The site on the bacterial PolC-type DNA polymerase III poses a problem of charge and reach: a binder has to accommodate long, flexible arginines and lysines while also meeting the aromatic and neutral polar side chains between them. The binder here was a helical miniprotein of 90 residues.

Target sequence: MNDTFVAIDFETADRYRDSACALAMVRVESGRIVHTEHRLIKPPRKSFEFTYIHNITWDMVASEPDFQELWPSMKNMLSGAGFIAAHNASFDRSVLNACCGKSDIKPPSIPFECTVALARKRWKLYPTKLPDVCRYLDIPLNHHEALSDAIACAKIVIAASGNVV

Starting binder: NYKKWSKEMKKGLKKVKKAVKKDEAFVAVVDDLIDIIDESESPKDAADIMGDYLDEHVLASKKLKKKFDKAVKNGTLEEFMLKLAKKYAQ

In silico complex, binder last:
Amino acid sequence: MNDTFVAIDFETADRYRDSACALAMVRVESGRIVHTEHRLIKPPRKSFEFTYIHNITWDMVASEPDFQELWPSMKNMLSGAGFIAAHNASFDRSVLNACCGKSDIKPPSIPFECTVALARKRWKLYPTKLPDVCRYLDIPLNHHEALSDAIACAKIVIAASGNVV
Amino acid sequence: NYKKWSKEMKKGLKKVKKAVKKDEAFVAVVDDLIDIIDESESPKDAADIMGDYLDEHVLASKKLKKKFDKAVKNGTLEEFMLKLAKKYAQ
């Protein structure tokens, strides 16, 4: 029915699911990346526990909009999309739901597709961390940067669709 | 078969969820693991994806993933997750 999807990646500031501090969205239509969005987000607390992973600090986000302010414009990326793709998608789904819940926003009803599961089903690939899949498919990756990770997820879905025999 | 294995794993995780219900962050971790089990097709795939999840989003440690894998194989996932919850809350 629909060959449009959006790959996403969240980075979180702390252990709570409402602590999104970056979001990237990559819209794919007919097997081509047509739009990208990459935004820093002011999380609800100043505590940053994962800077050693994603290099985002409070100082980088202190003047950025919070999720409630950003989401109305970013959700437009999902218009008409058949699914949202993410690598180990249960995490990004729970982050999105928590940020929406905190903001009193109804989360999108669009289904999530997990690129870990897709890569395992399609290529029997093991191990299946994002760098492993990208190495297999020769996809460039700057891992733990939200836009690079989201682009990689988009390319994984594109490659899986193009390999249907 | 996987249905039987998944029921047993989720039973243990639901007990963990009840035990840590005041820790919303860890409840979300447990719920994500349950989702992974529901979306997987074999014990090996489920355990590996859950281990990668914990390594990536909960506590980045090669030792933790190995201990998690052993806990799944040995049927001690509930005990492992309760210990992890205490460590993660600190």

Nothing was measured: all structures and effects on binding came from computational prediction. Each step was compared with the working design, the best so far, and its edits were kept only if they improved on it.

In step 1, E39L+K44N+E56R was predicted to be strongly detrimental to binding. Binder position 39 gave up its salt bridge with target R93, and position 44 lost a faint contact with target Y126. Binder R56 traded a hydrogen bond to target H143 for a salt bridge with target D9. The whole pose shifted, and no single edit could be blamed.

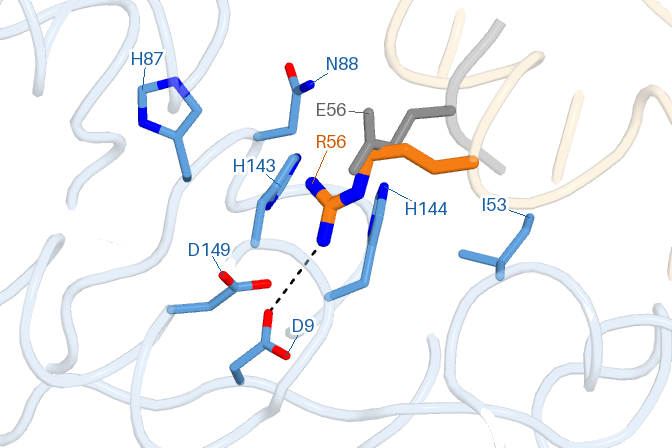
E56R near target D9, H143 and H144, with the old side chain gray, the new one orange and target residues blue. In every panel, a dashed line is a polar contact in that particular model; the text follows the consensus of the predictions, so the two can differ.

Adding D23W+D48T in step 2 was expected to make binding much weaker. Binder D23 and D48 had formed salt bridges with target R15 and R120, respectively. The tryptophan only grazed R15 and Y16, while the threonine still touched R120 but lost Y126. Removing both charge pairs was the likely cost.

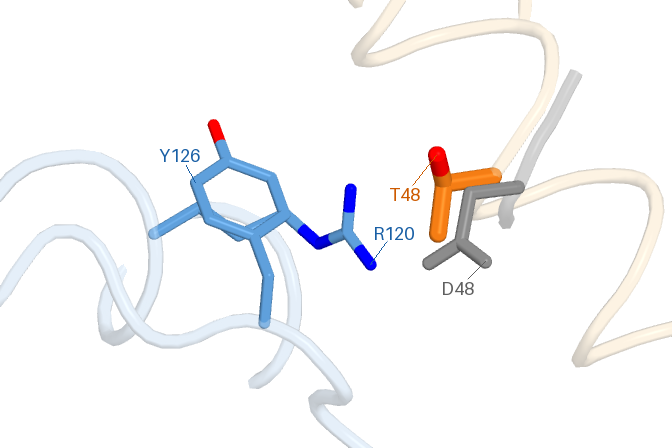
D48T with target R120 and Y126.

Step 3 examined Y88D, which diminished predicted binding. The binder's tyrosine had rested against target R15, whereas the aspartate found no stable partner, and binder D23 lost its bridge to R15 too. An acid was apparently no substitute for the ring's reach and surface.

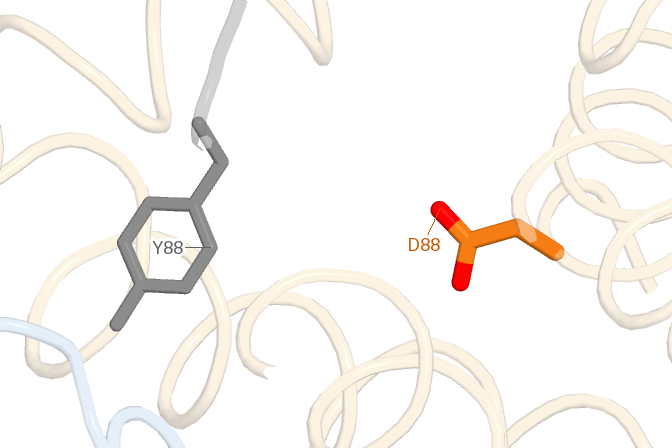
Y88D, with the old binder laid onto the new pose and no target residue close enough to draw.

In step 4, D55E+H57Y made the binder bind better in the model, and both edits entered the working design. Binder E55 kept the salt bridge to target K129 and now also lay against that lysine. Binder Y57 retained the histidine's contact with target F91 and added N88. Both longer side chains plausibly filled space, though their contributions were not separated.

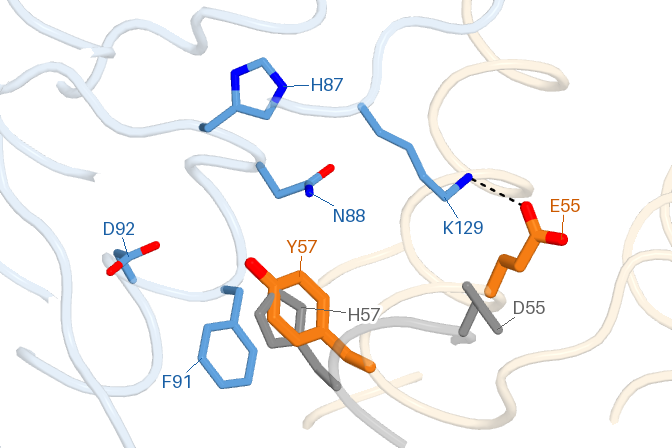
D55E+H57Y with target N88, F91 and K129.

With D52E in step 5, the binder was predicted to grip better, and the edit was kept. The aspartate had formed a salt bridge with target K129. The glutamate instead settled along the target loop from Y126 to K129, hydrogen bonding to both the backbone and side chain of T128. One extra methylene seemed to bring the carboxylate into a better position, outweighing the nearby negative charge of target D132.

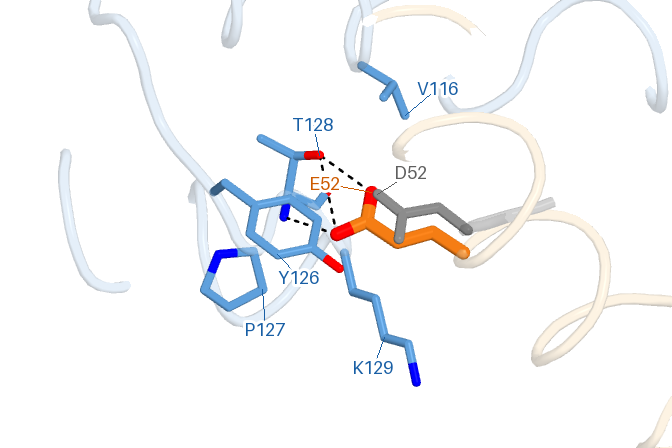
D52E with target Y126, P127, T128 and K129.

In step 6, Y53R was severely detrimental to predicted binding. Binder Y53 had hydrogen bonded to target R17, and with arginine there the model could not place the binder reliably. Repulsion from R17 and loss of the ring were both plausible causes.

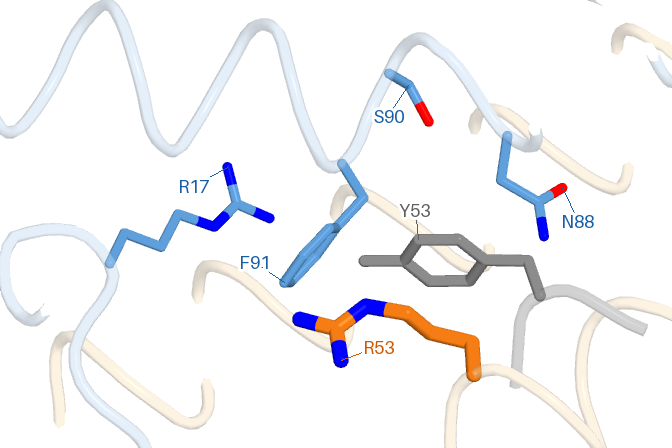
Y53R with target R17, N88, S90 and F91.

Adding D45P+D48L in step 7 was expected to weaken binding greatly. Both binder aspartates had formed salt bridges with target R120. The proline hardly reached it, and the leucine kept only the contact with target Y126. Leaving R120 without these partners probably hurt, and proline may also have strained the binder's third helix.

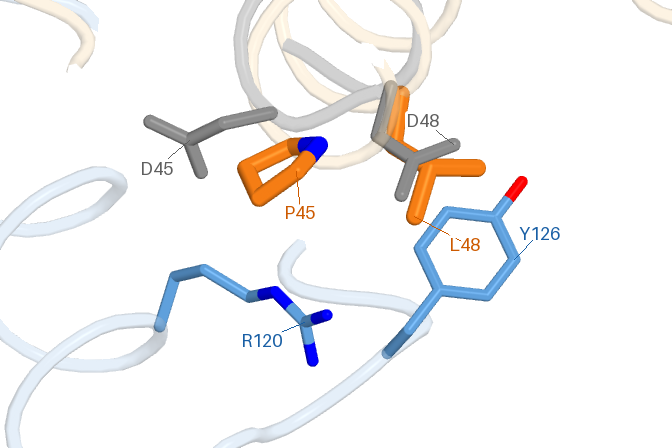
D45P+D48L with target R120 and Y126.

Step 8 tested E39D+D45E+E52R, and modelled binding fell sharply. No reliable pose emerged, so new contacts could not be read. The edits at binder positions 39 and 45 preserved charge, making E52R the natural suspect: it replaced the hydrogen bond acceptor for target T128 with a positive group near K129.

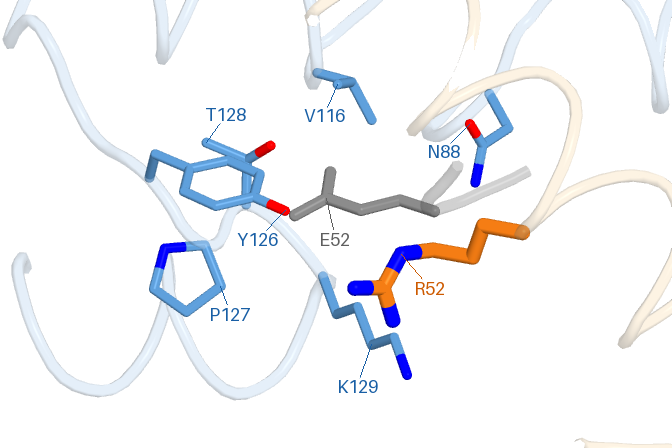
E52R, laid onto the earlier design's pose, with target Y126, T128 and K129.

In step 9, D35Y+I49E left predicted binding about the same and was not kept. Binder Y35 replaced a salt bridge to target R93 with contact against S90 and R93. At binder position 49, isoleucine had leaned on target V116 and R120, while glutamate only brushed C114, V116 and A117. Either both changes were tolerated or their effects cancelled.

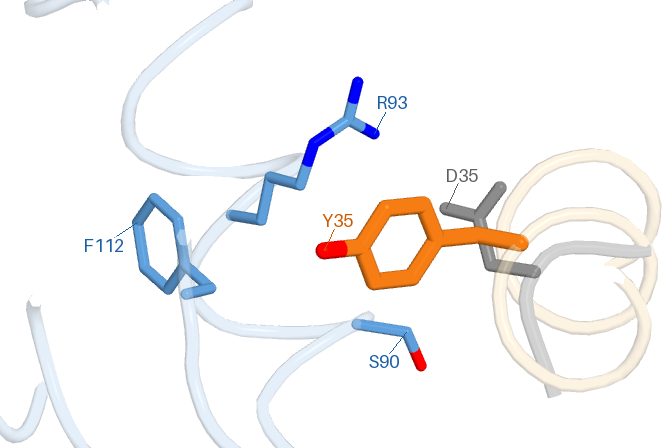
D35Y with target S90, R93 and F112.

With A25P+Y53L+Y57D in step 10, the binder was predicted to grip worse. Binder P25 met target R15 and Y16 just as alanine had. Binder L53 touched target N88 but lost the hydrogen bond to R17, and D57 abandoned N88 and F91 for a glancing contact with F50. Losing the tyrosines seemed the likelier cause.

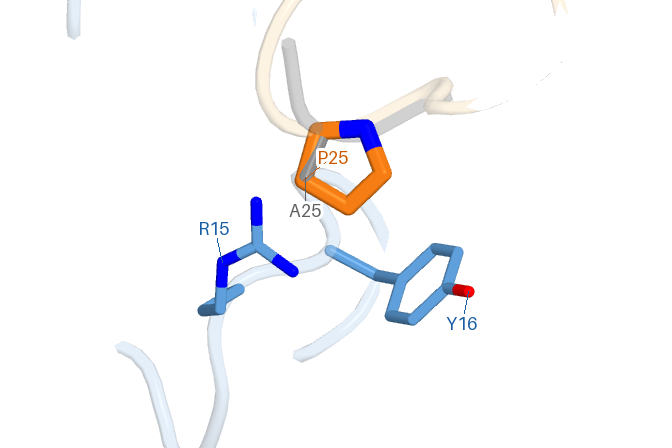
A25P with target R15 and Y16.

In step 11, I49L+E52N was computed to be highly detrimental. Binder L49 stayed against target V116, exchanging R120 for A117. Binder N52 hydrogen bonded to target N88 and left the T128 loop, and the binder's salt bridges from E41 to K121 and D45 to R120 disappeared. A short, neutral amide apparently could not do the glutamate's job.

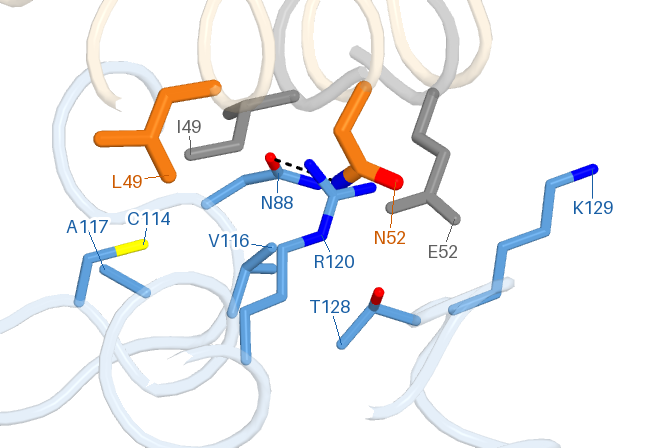
I49L+E52N with target N88, V116, A117, R120 and T128.

Adding A28I+E41K in step 12 was expected to make binding far weaker. Binder I28 touched target R17 as alanine had, but K41 lost the glutamate's salt bridge with target K121 and found no lasting partner. Charge reversal beside a lysine could explain this, as could extra bulk at position 28.

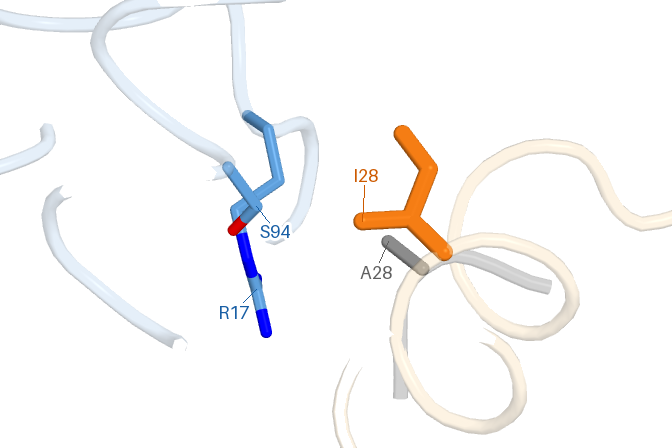
A28I with target R17 and S94.

Step 13 examined A28G+K44R+Y57M, which greatly diminished predicted binding. Binder G28 scarcely reached target R17, R44 lost the lysine's faint contact with target R120, and M57 still met target N88 and F91. These modest changes did not explain so large a drop, although glycine may have loosened the binder's second helix.

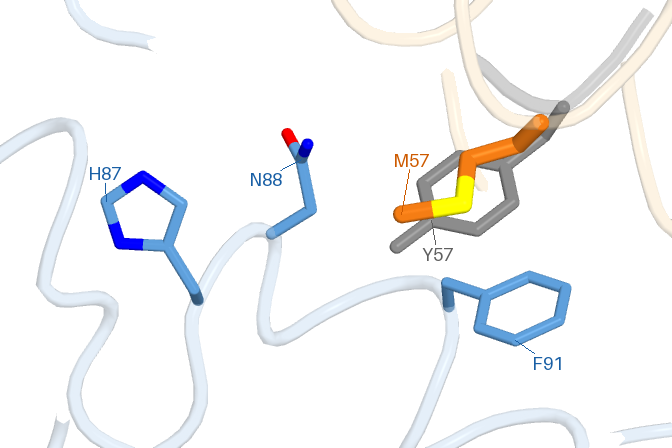
Y57M with target H87, N88 and F91.

In step 14, I49V+E52K+K63L made the binder bind much worse in the model, with no dependable pose. The edits shrank the side chain facing target V116, reversed the charge at the T128 loop and removed a lysine lying against target R15. As in step 8, a positive residue at binder position 52 was the leading suspect, though again not isolated.

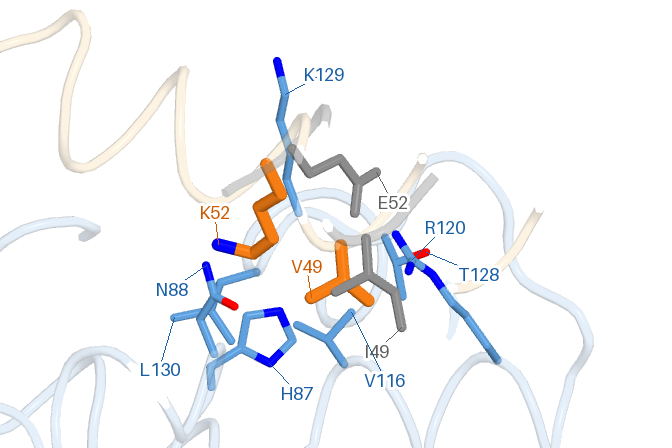
I49V+E52K with target V116, R120, T128 and K129.

With G12E+E39L+I49H in step 15, the binder was predicted to grip better, and all three edits joined the working design. Binder position 12 had no stable target contact before or after. Binder L39 exchanged the R93 salt bridge for contact with target C114, while H49 stayed against target V116 and added a hydrogen bond to N88. Histidine plausibly suited this partly polar spot, but the credit was shared. E39L had also appeared in step 1, so its effect may have depended on the accompanying edits.

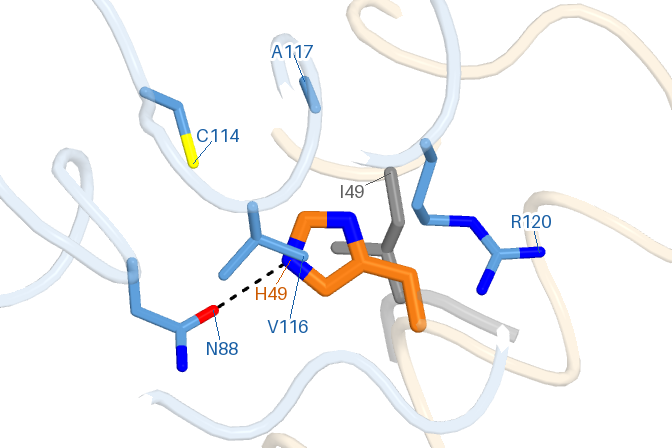
I49H with target N88, C114 and V116.

In step 16, A28P+E55V was predicted to be very detrimental. Binder P28 still touched target R17, but V55 lost all contact with target K129, and binder E52 lost a hydrogen bond to T128. The missing salt bridge and a proline within a helix were both credible causes.

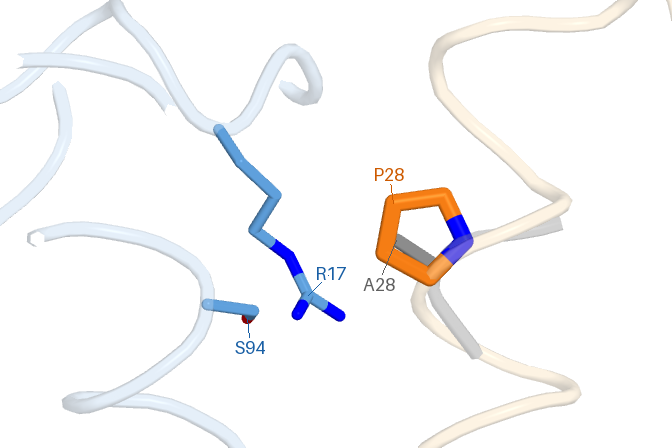
A28P with target R17 and S94.

Adding D48E+H49Q+E52D in step 17 was expected to make binding weaker. Binder E48 preserved the contacts with target R120 and Y126, while Q49 stayed by V116 but lost the hydrogen bond to N88. Binder D52 still reached the T128 backbone and K129, but not Y126, P127 or the T128 side chain. That agreed with step 5, where the longer acid had done better.

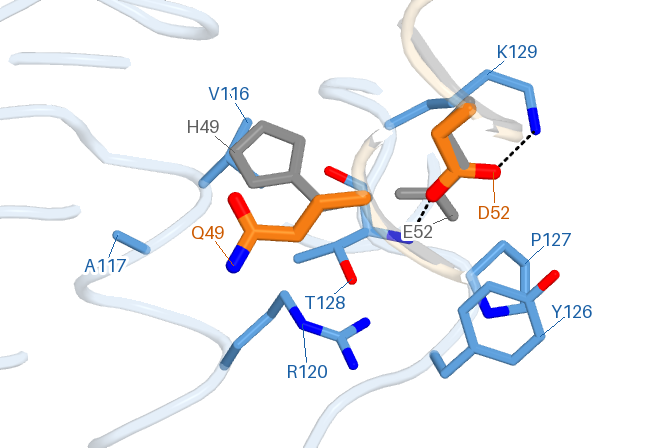
H49Q+E52D with target V116, R120, Y126, T128 and K129.

The best design overall came from step 15 and carried G12E+E39L+I49H+D52E+D55E+H57Y. Its predicted binding was far better than the starting binder's, and its interface was modelled with confidence.

Final binder: NYKKWSKEMKKELKKVKKAVKKDEAFVAVVDDLIDIIDLSESPKDAADHMGEYLEEYVLASKKLKKKFDKAVKNGTLEEFMLKLAKKYAQ

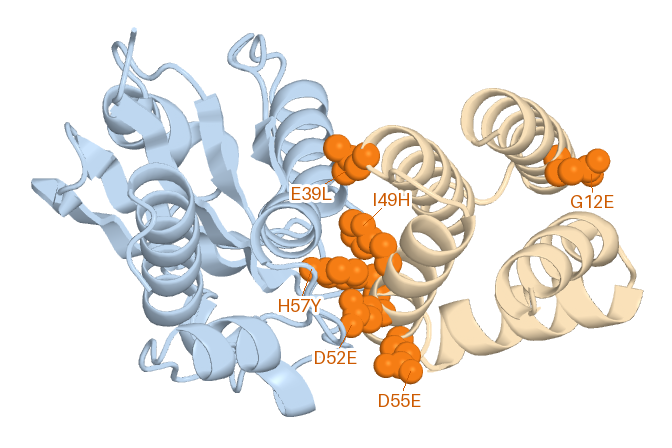
The final complex, with the target pale blue, the binder pale orange and side chains that differ from the start as orange spheres.

For this target, the predictions favored an acidic binder face with side chains long enough to reach their partners. The clearest single-edit evidence supported glutamate at binder position 52, against the target's T128 loop, and tyrosine at 53, beside target R17. Tyrosine also beat aspartate at binder position 88. Combined edits supported acids at binder positions 45 and 48 for target R120, glutamate at 55 for K129, and tyrosine at 57 against N88 and F91. Binder H49 and L39 suited the patch around target N88, C114 and V116, while binder D32 and D35 paired with target R17 and R93.

The predictions disfavored positive residues at binder positions 52 and 53, shortening E52, and stripping the acids that faced R120 or K129. Every variant that replaced binder A28 also fared much worse, though always alongside other edits, so alanine remained the safer choice there.